Minibinder design against a GrpB family protein

The target was a GrpB family protein, or possibly one domain of it. Its site comprised the N-terminal segment, several strands and loops, and a neighbouring helical region.

Target sequence: MPRMLVAYDSAWPERFAELADGIRAVADPEWVIEHIGSTAVPGLRAKPIIDLAVRVSDHGEFETHRPALERAGWAVGSGVRTHPVMVRESDGIRTAIAHFFEAEHWDAVNQRLLRDWLRTHPEDAARYAHAKCDAVAAAARGTASYNDAKTPIVQELVDQARAARGLSSVPVSDKRE

Starting binder, 65 residues in three helices: SIEEEIMELKIDLVFLINENDYISEEDKKIAKKLLKELDEIEKKGENKEKLEELIKIAEKLFRKN

Modelled complex:
Amino acid sequence: MPRMLVAYDSAWPERFAELADGIRAVADPEWVIEHIGSTAVPGLRAKPIIDLAVRVSDHGEFETHRPALERAGWAVGSGVRTHPVMVRESDGIRTAIAHFFEAEHWDAVNQRLLRDWLRTHPEDAARYAHAKCDAVAAAARGTASYNDAKTPIVQELVDQARAARGLSSVPVSDKRE
Amino acid sequence: SIEEEIMELKIDLVFLINENDYISEEDKKIAKKLLKELDEIEKKGENKEKLEELIKIAEKLFRKN
């Protein structure tokens, strides 16, 4: 078990709400903002980093508000190829990641669909957590690559979540997980 | 055991590299270097002092990330 994974903390929903209120206060008070990622799933062990999904009309709206968010302590993140992200740190420790998704794609955002699936399927949330730990252990032993070991469970769960909404399968990547 | 300690450290480093999408490239490079050095200790079966040094570097990295 990686030491960076902690037990679910019932304070995480309140922490999310504070962060979302802060974003709306400096950017747009009408923004739809949702709690995503492992901290959004009660009972799931997670790294204590709050992921937020922010619905924007388009990339231009993100760019319009980016300077105000930067002044409020958010920094543009790198390494995500599908959508803009901003990160927030406290004392050099990452505490939150805001993901900006365009309204056109909002209903089919995999991070939102997976969050909903895991919230309503606790056996799959447990399978997801075990598979991530098994993938780490296999990679640490040198018996499989991390991605080869992890991708099948993520693909399966995202496929199931999408099918429940009448959506077709799409290949998953590390950045869409 | 020393073997168990090395494996636990490798597990944490693999997790940091792969499940921290926003780790700096500098810190990721350090984490990957630590993995290589741990592999060398396992191969040679030596050097508790080196392992302790690597543990200190890794702990700093984990606190930061």

All structures and outcomes here were computed, and none was tested experimentally. Each mutant was compared with the parent, the best design up to that point, and its mutations were discarded unless stated otherwise.

1. M7L, N18K and D21P weakened the modelled interaction. In the parent's first helix, binder M7 lay against target A140 and R141, and binder N18 against target Y146. The mutant could not be placed reliably, so the responsible change was unclear.

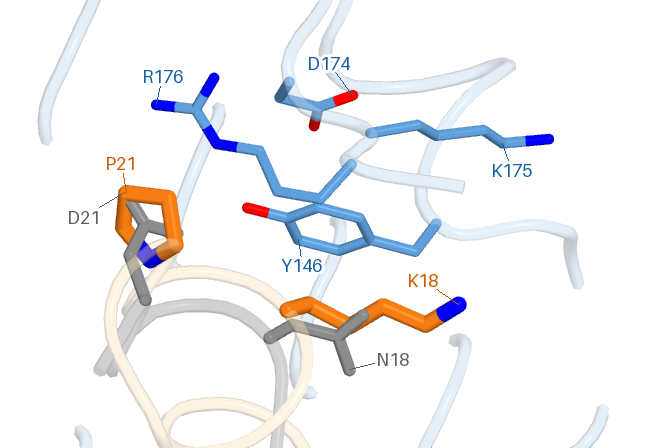
Binder D21P and N18K near target Y146 and K175, with old side chains gray, new ones orange and target residues blue. Throughout, dashed lines are the polar contacts of just the one model drawn; the discussion ignores those that don't recur across predictions.

2. N18K with D39T also had a negative predicted effect, and the binding mode was uncertain. Binder D39, in helix 2, had no lasting target contact. Suspicion therefore fell on the long, charged lysine replacing a compact, neutral amide beside target Y146.

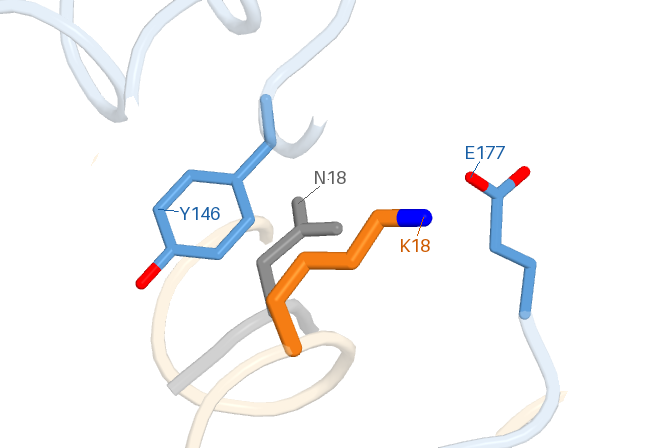
Binder N18K with target Y146 and E177.

3. With N18R, E19Q and Y22G, predicted affinity fell sharply. Binder E19 had formed salt bridges with target K132 and K150, which glutamine cannot make, and binder Y22 had covered target V85, V87 and I97. No dependable complex emerged.

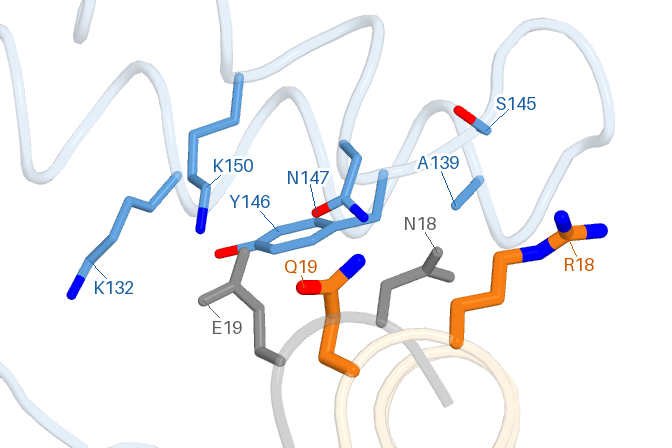
Binder E19Q and N18R with target K132, Y146 and K150.

4. I11L, L16M and R63K left predicted affinity about unchanged. Binder L11 kept the contact with target V136 and exchanged P2 for M1 and A137, while binder M16 only grazed target M4. Both helix 1 positions seemed to tolerate a hydrophobic swap.

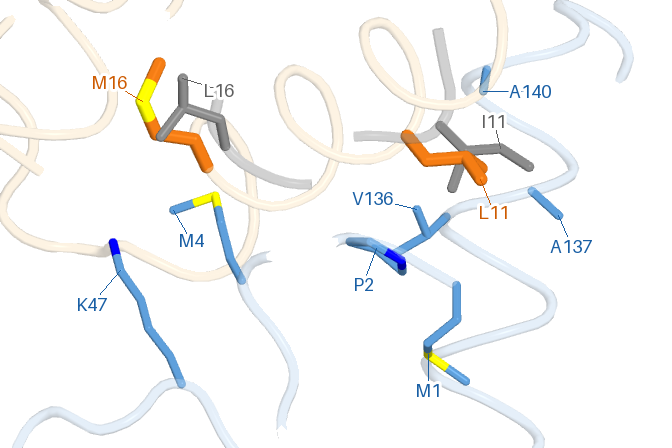
Binder I11L and L16M with target M1, P2, M4, V136 and A137.

5. D12W, L16S and K64W were predicted to diminish binding greatly, and the mutant had no trustworthy placement. Binder D12 had held target R3 by a salt bridge and a hydrogen bond to its backbone. Losing that carboxylate was a plausible cause, though serine also removed the leucine resting against target M4.

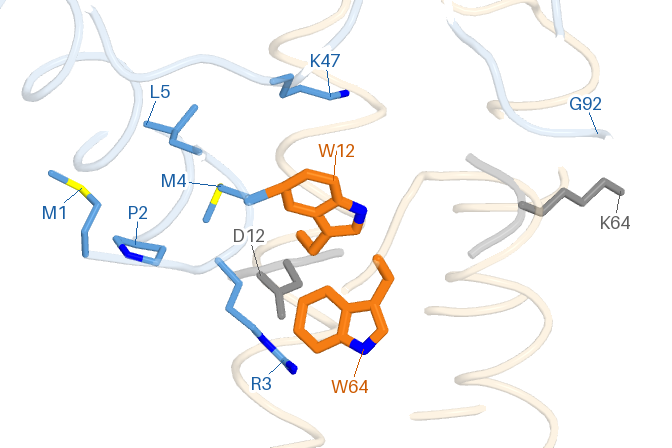
Binder D12W and K64W with target R3, M4 and G92.

6. The predicted effect of D12A, N18D and D21Y was strongly negative. The acid paired with target R3 was again removed, and the binder residue beside target Y146 was again charged. With the complex unresolved, these possible costs could not be separated.

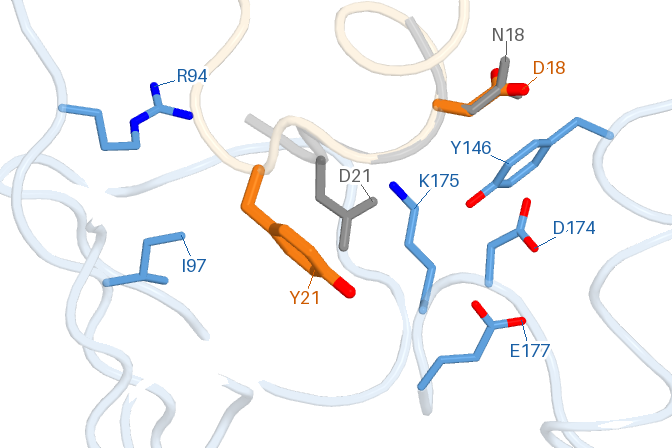
Binder D21Y and N18D, overlaid on the parent's pose, with target R94, Y146 and K175.

7. F15R, L16N and Y22H made the modelled interaction much weaker, leaving no credible arrangement. Binder F15 had nestled among target P2, M4, L5 and V136. Arginine probably suited this nonpolar patch poorly, but the other mutations also made contacting side chains more polar.

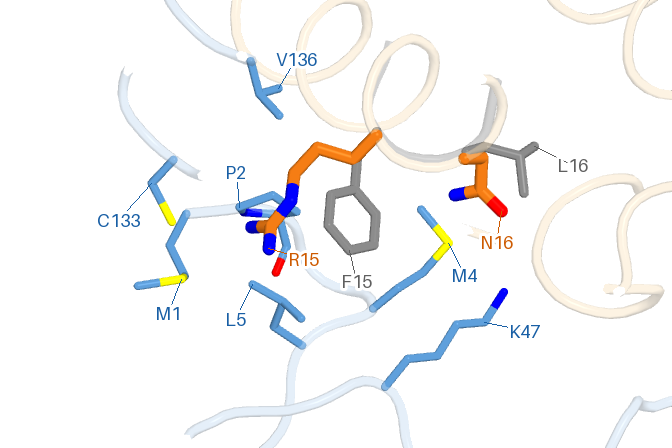
Binder F15R and L16N, overlaid on the parent's pose, with target P2, M4, L5 and V136.

8. Predicted affinity fell steeply with K10M, V14L, F15W and I23Y. Binder V14 had fitted against target V136, A139 and A140, and binder K10 had hydrogen-bonded to the A140 backbone. Enlarging both V14 and F15 may have crowded helix 1, though no reliable structure showed this.

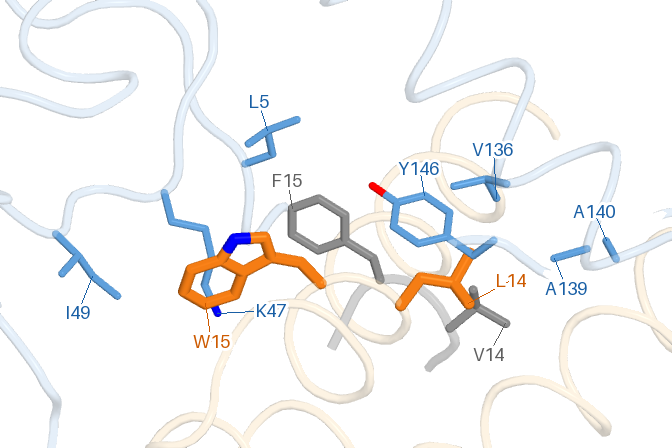
Binder F15W and V14L with target L5, V136, A139 and A140.

9. N20S, D21P and Y22A were predicted to boost binding greatly, and this mutant became the parent. In the binder loop after helix 1, S20 gained a hydrogen bond to target K47 and P21 settled against target I97. Binder A22 merely brushed the strands that tyrosine had covered. A smaller, stiffer loop may have seated better, but no mutation could be credited alone, and D21P had also appeared in mutant 1.

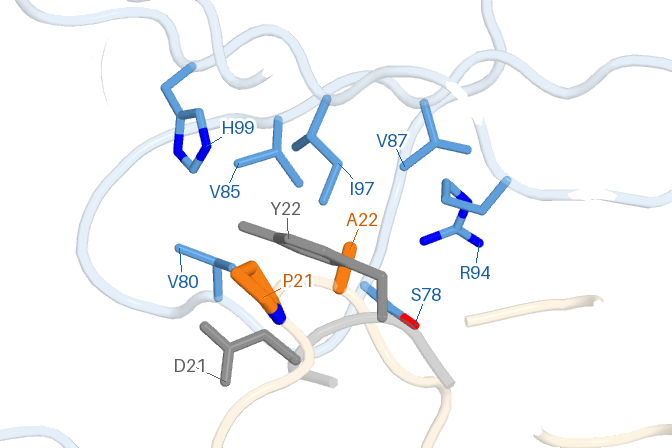
Binder Y22A and D21P with target V85, V87, R94 and I97.

10. D12E, A22M and R63K weakened the modelled interaction considerably. Binder E12 kept the hydrogen bond to the target R3 backbone but lost the salt bridge, and binder K63 lacked arginine's hydrogen bonds to target D91 and R94. Binder M22 added contact with target V85 and V87, so filling that space was evidently not enough to compensate.

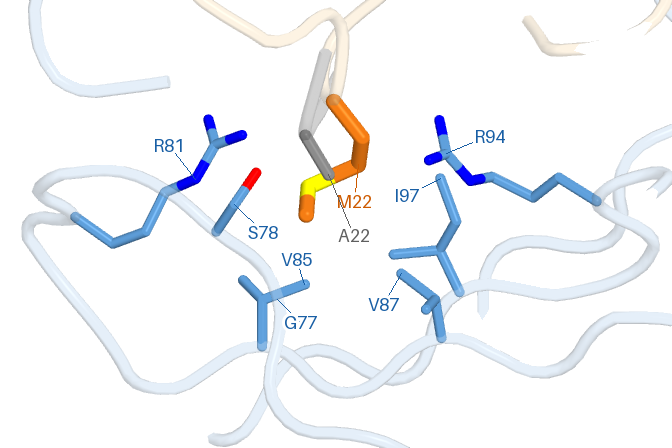
Binder A22M with target G77, V85, V87 and R94.

11. Predicted affinity rose with I11K, L35F, D39T and I41M, and all four were carried forward. Binder K11 lay along target V136 and A137, presumably using its aliphatic stem. Binder F35 reached from helix 2 to target A140, which leucine had not done, and may have extended the nonpolar interface. Binder T39 and M41 stayed clear of the target.

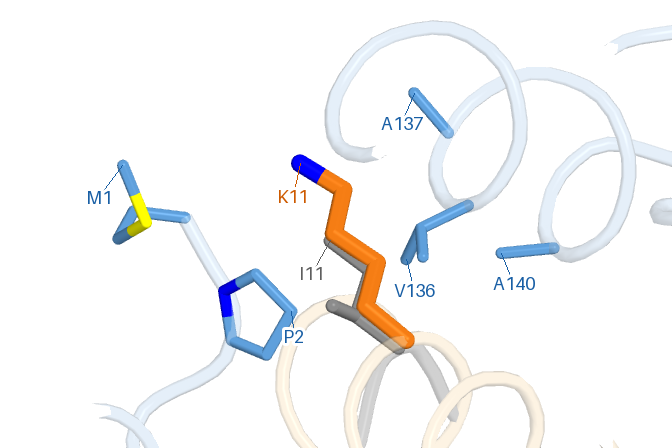
Binder I11K with target P2, V136 and A137.

12. I55E and F62Q, both in helix 3, had a positive predicted effect and gave the next parent. Binder Q62 touched target M4 as phenylalanine had, and binder E55 made no persistent contact. Binder R63 regained a backbone hydrogen bond with target R94 while binder A22 lost one. The contacts did not clearly explain the gain.

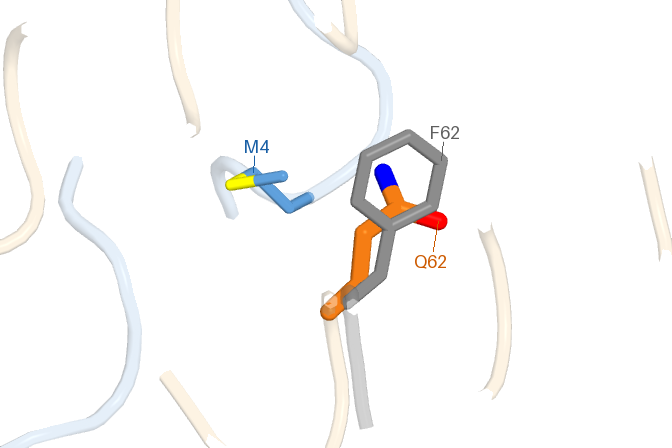
Binder F62Q beside target M4.

13. V14Q, I23R, R63V and N65H were predicted to diminish binding severely, and the binder's position became uncertain. Glutamine put a longer, polar group where binder V14 had met target V136, A139, A140 and Y146. The other changes may have disturbed backbone hydrogen bonds from binder R63 to target R94 and from binder N65 to target K47.

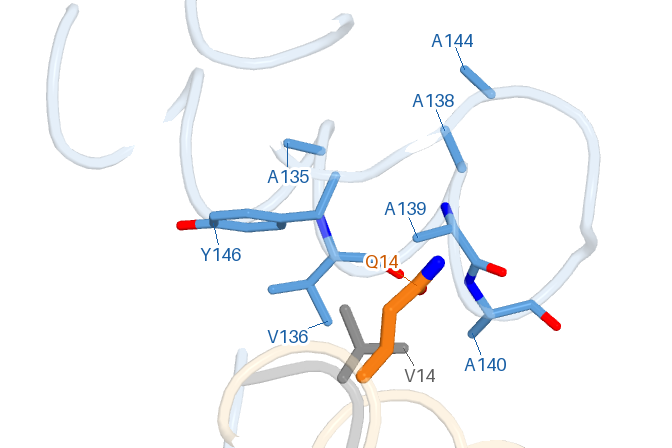
Binder V14Q, overlaid on the parent's pose, with target V136, A139, A140 and Y146.

14. With A22H and K64E, the modelled interaction became much weaker. The binder shifted to another pose in which neither new residue held the target, and binder K64's backbone hydrogen bond to target R94 was gone. Bulk in the reshaped loop or the charge reversal could have been responsible.

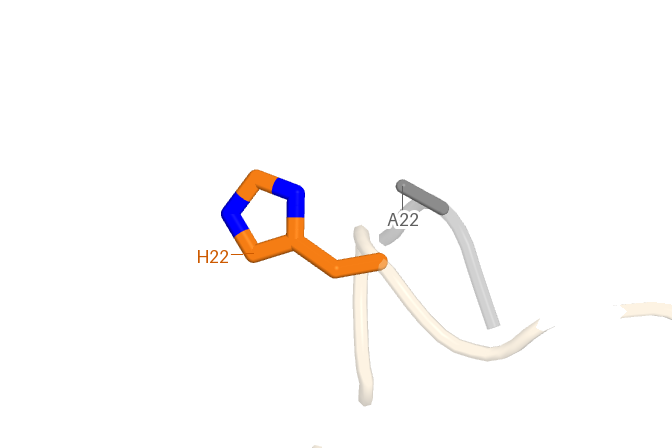
Binder A22H, with the parent overlaid on the new pose and no target residue near enough to draw.

15. E8Q, L9D, F15I and N65L had a strongly negative predicted effect, with no convincing complex. Binder E8 and L9 had only skimmed the target's N-terminus, whereas binder F15 had been central. Branched isoleucine may have fitted its patch badly, and aspartate at binder position 9 may have destabilised the helix.

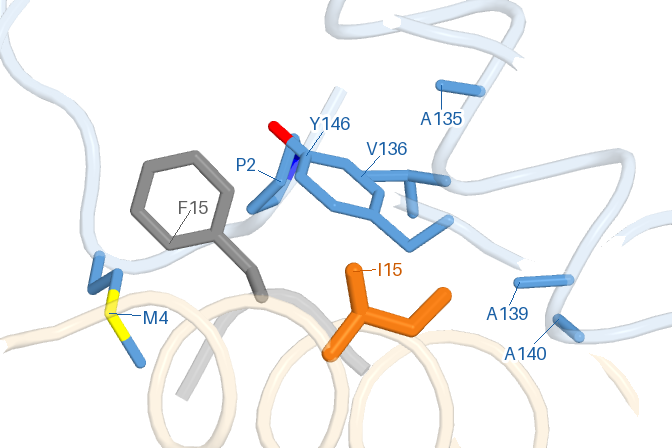
Binder F15I, overlaid on the parent's pose, with target P2, M4 and V136.

16. Predicted affinity fell markedly with E8L, F15Y, E19K and E25L. Binder E19 had hydrogen-bonded to target Y146 and paired with target K150, which would be expected to repel lysine. The binder moved to a different pose, where its K19 paired with target D21 and its Y15 had no stable contact.

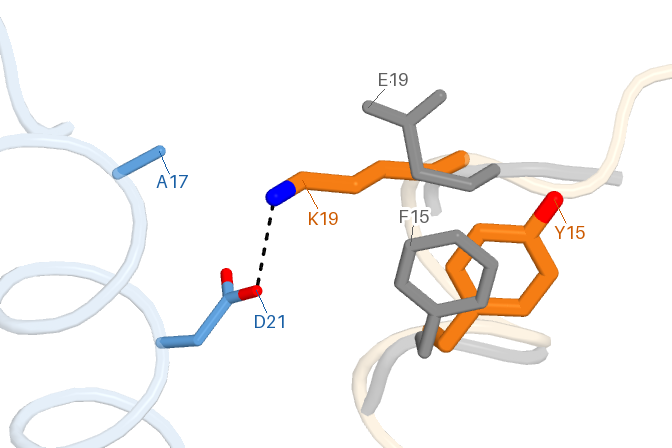
Binder E19K and F15Y near target A17 and D21, with the parent overlaid on the new pose.

17. F15M with K28Y had an essentially neutral predicted effect. Binder M15 retained target P2, L5 and V136 but lost M4 and K47, and binder Y28 was out of contact. Flexible, nonpolar methionine could apparently stand in for the aromatic ring.

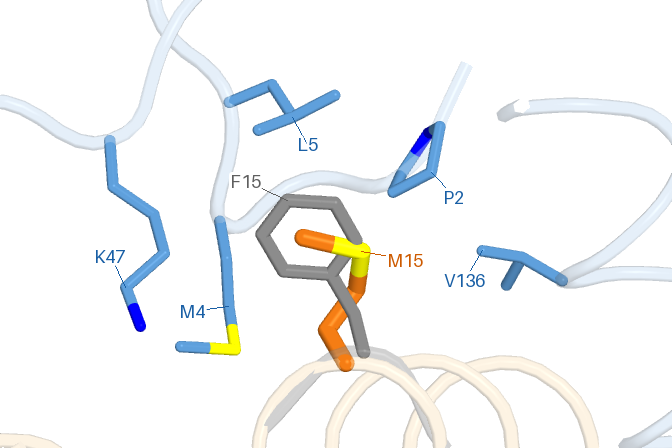
Binder F15M with target P2, M4, L5, K47 and V136.

The best design was mutant 12, which carried I11K, N20S, D21P, Y22A, L35F, D39T, I41M, I55E and F62Q. Its interface was modelled with confidence, and its predicted binding was far stronger than that of the starting binder.

Final sequence: SIEEEIMELKKDLVFLINESPAISEEDKKIAKKLFKELTEMEKKGENKEKLEELEKIAEKLQRKN

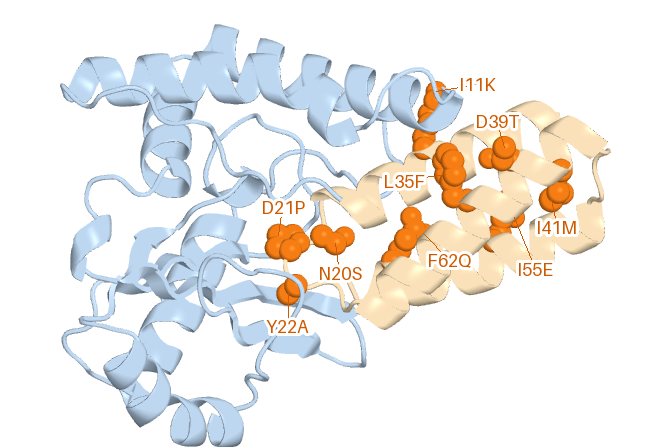
The final complex, with the target pale blue, the binder pale orange and side chains that differ from the start as orange spheres.

Overall, the predictions favored a nonpolar core on binder helix 1: compact V14 against target V136, A139 and A140, and phenylalanine or methionine at position 15 against target P2, L5 and V136. Polar contacts flanked it, with binder D12 paired to target R3, binder E19 to target K150, and neutral binder N18 beside target Y146. They also favored a compact binder S20–P21–A22 loop near target K47 and I97, binder F35 against target A140, and a binder C-terminus hydrogen-bonded to target R94 and K47. Binder position 11 accepted hydrophobic residues or lysine.

The changes to avoid on the binder appeared to be replacing D12 or E19, charging position 18, enlarging V14, putting polar, oversized or branched residues at position 15, and returning bulk to position 22 in the reshaped loop. Every mutant carried several mutations, so these preferences remained inferences.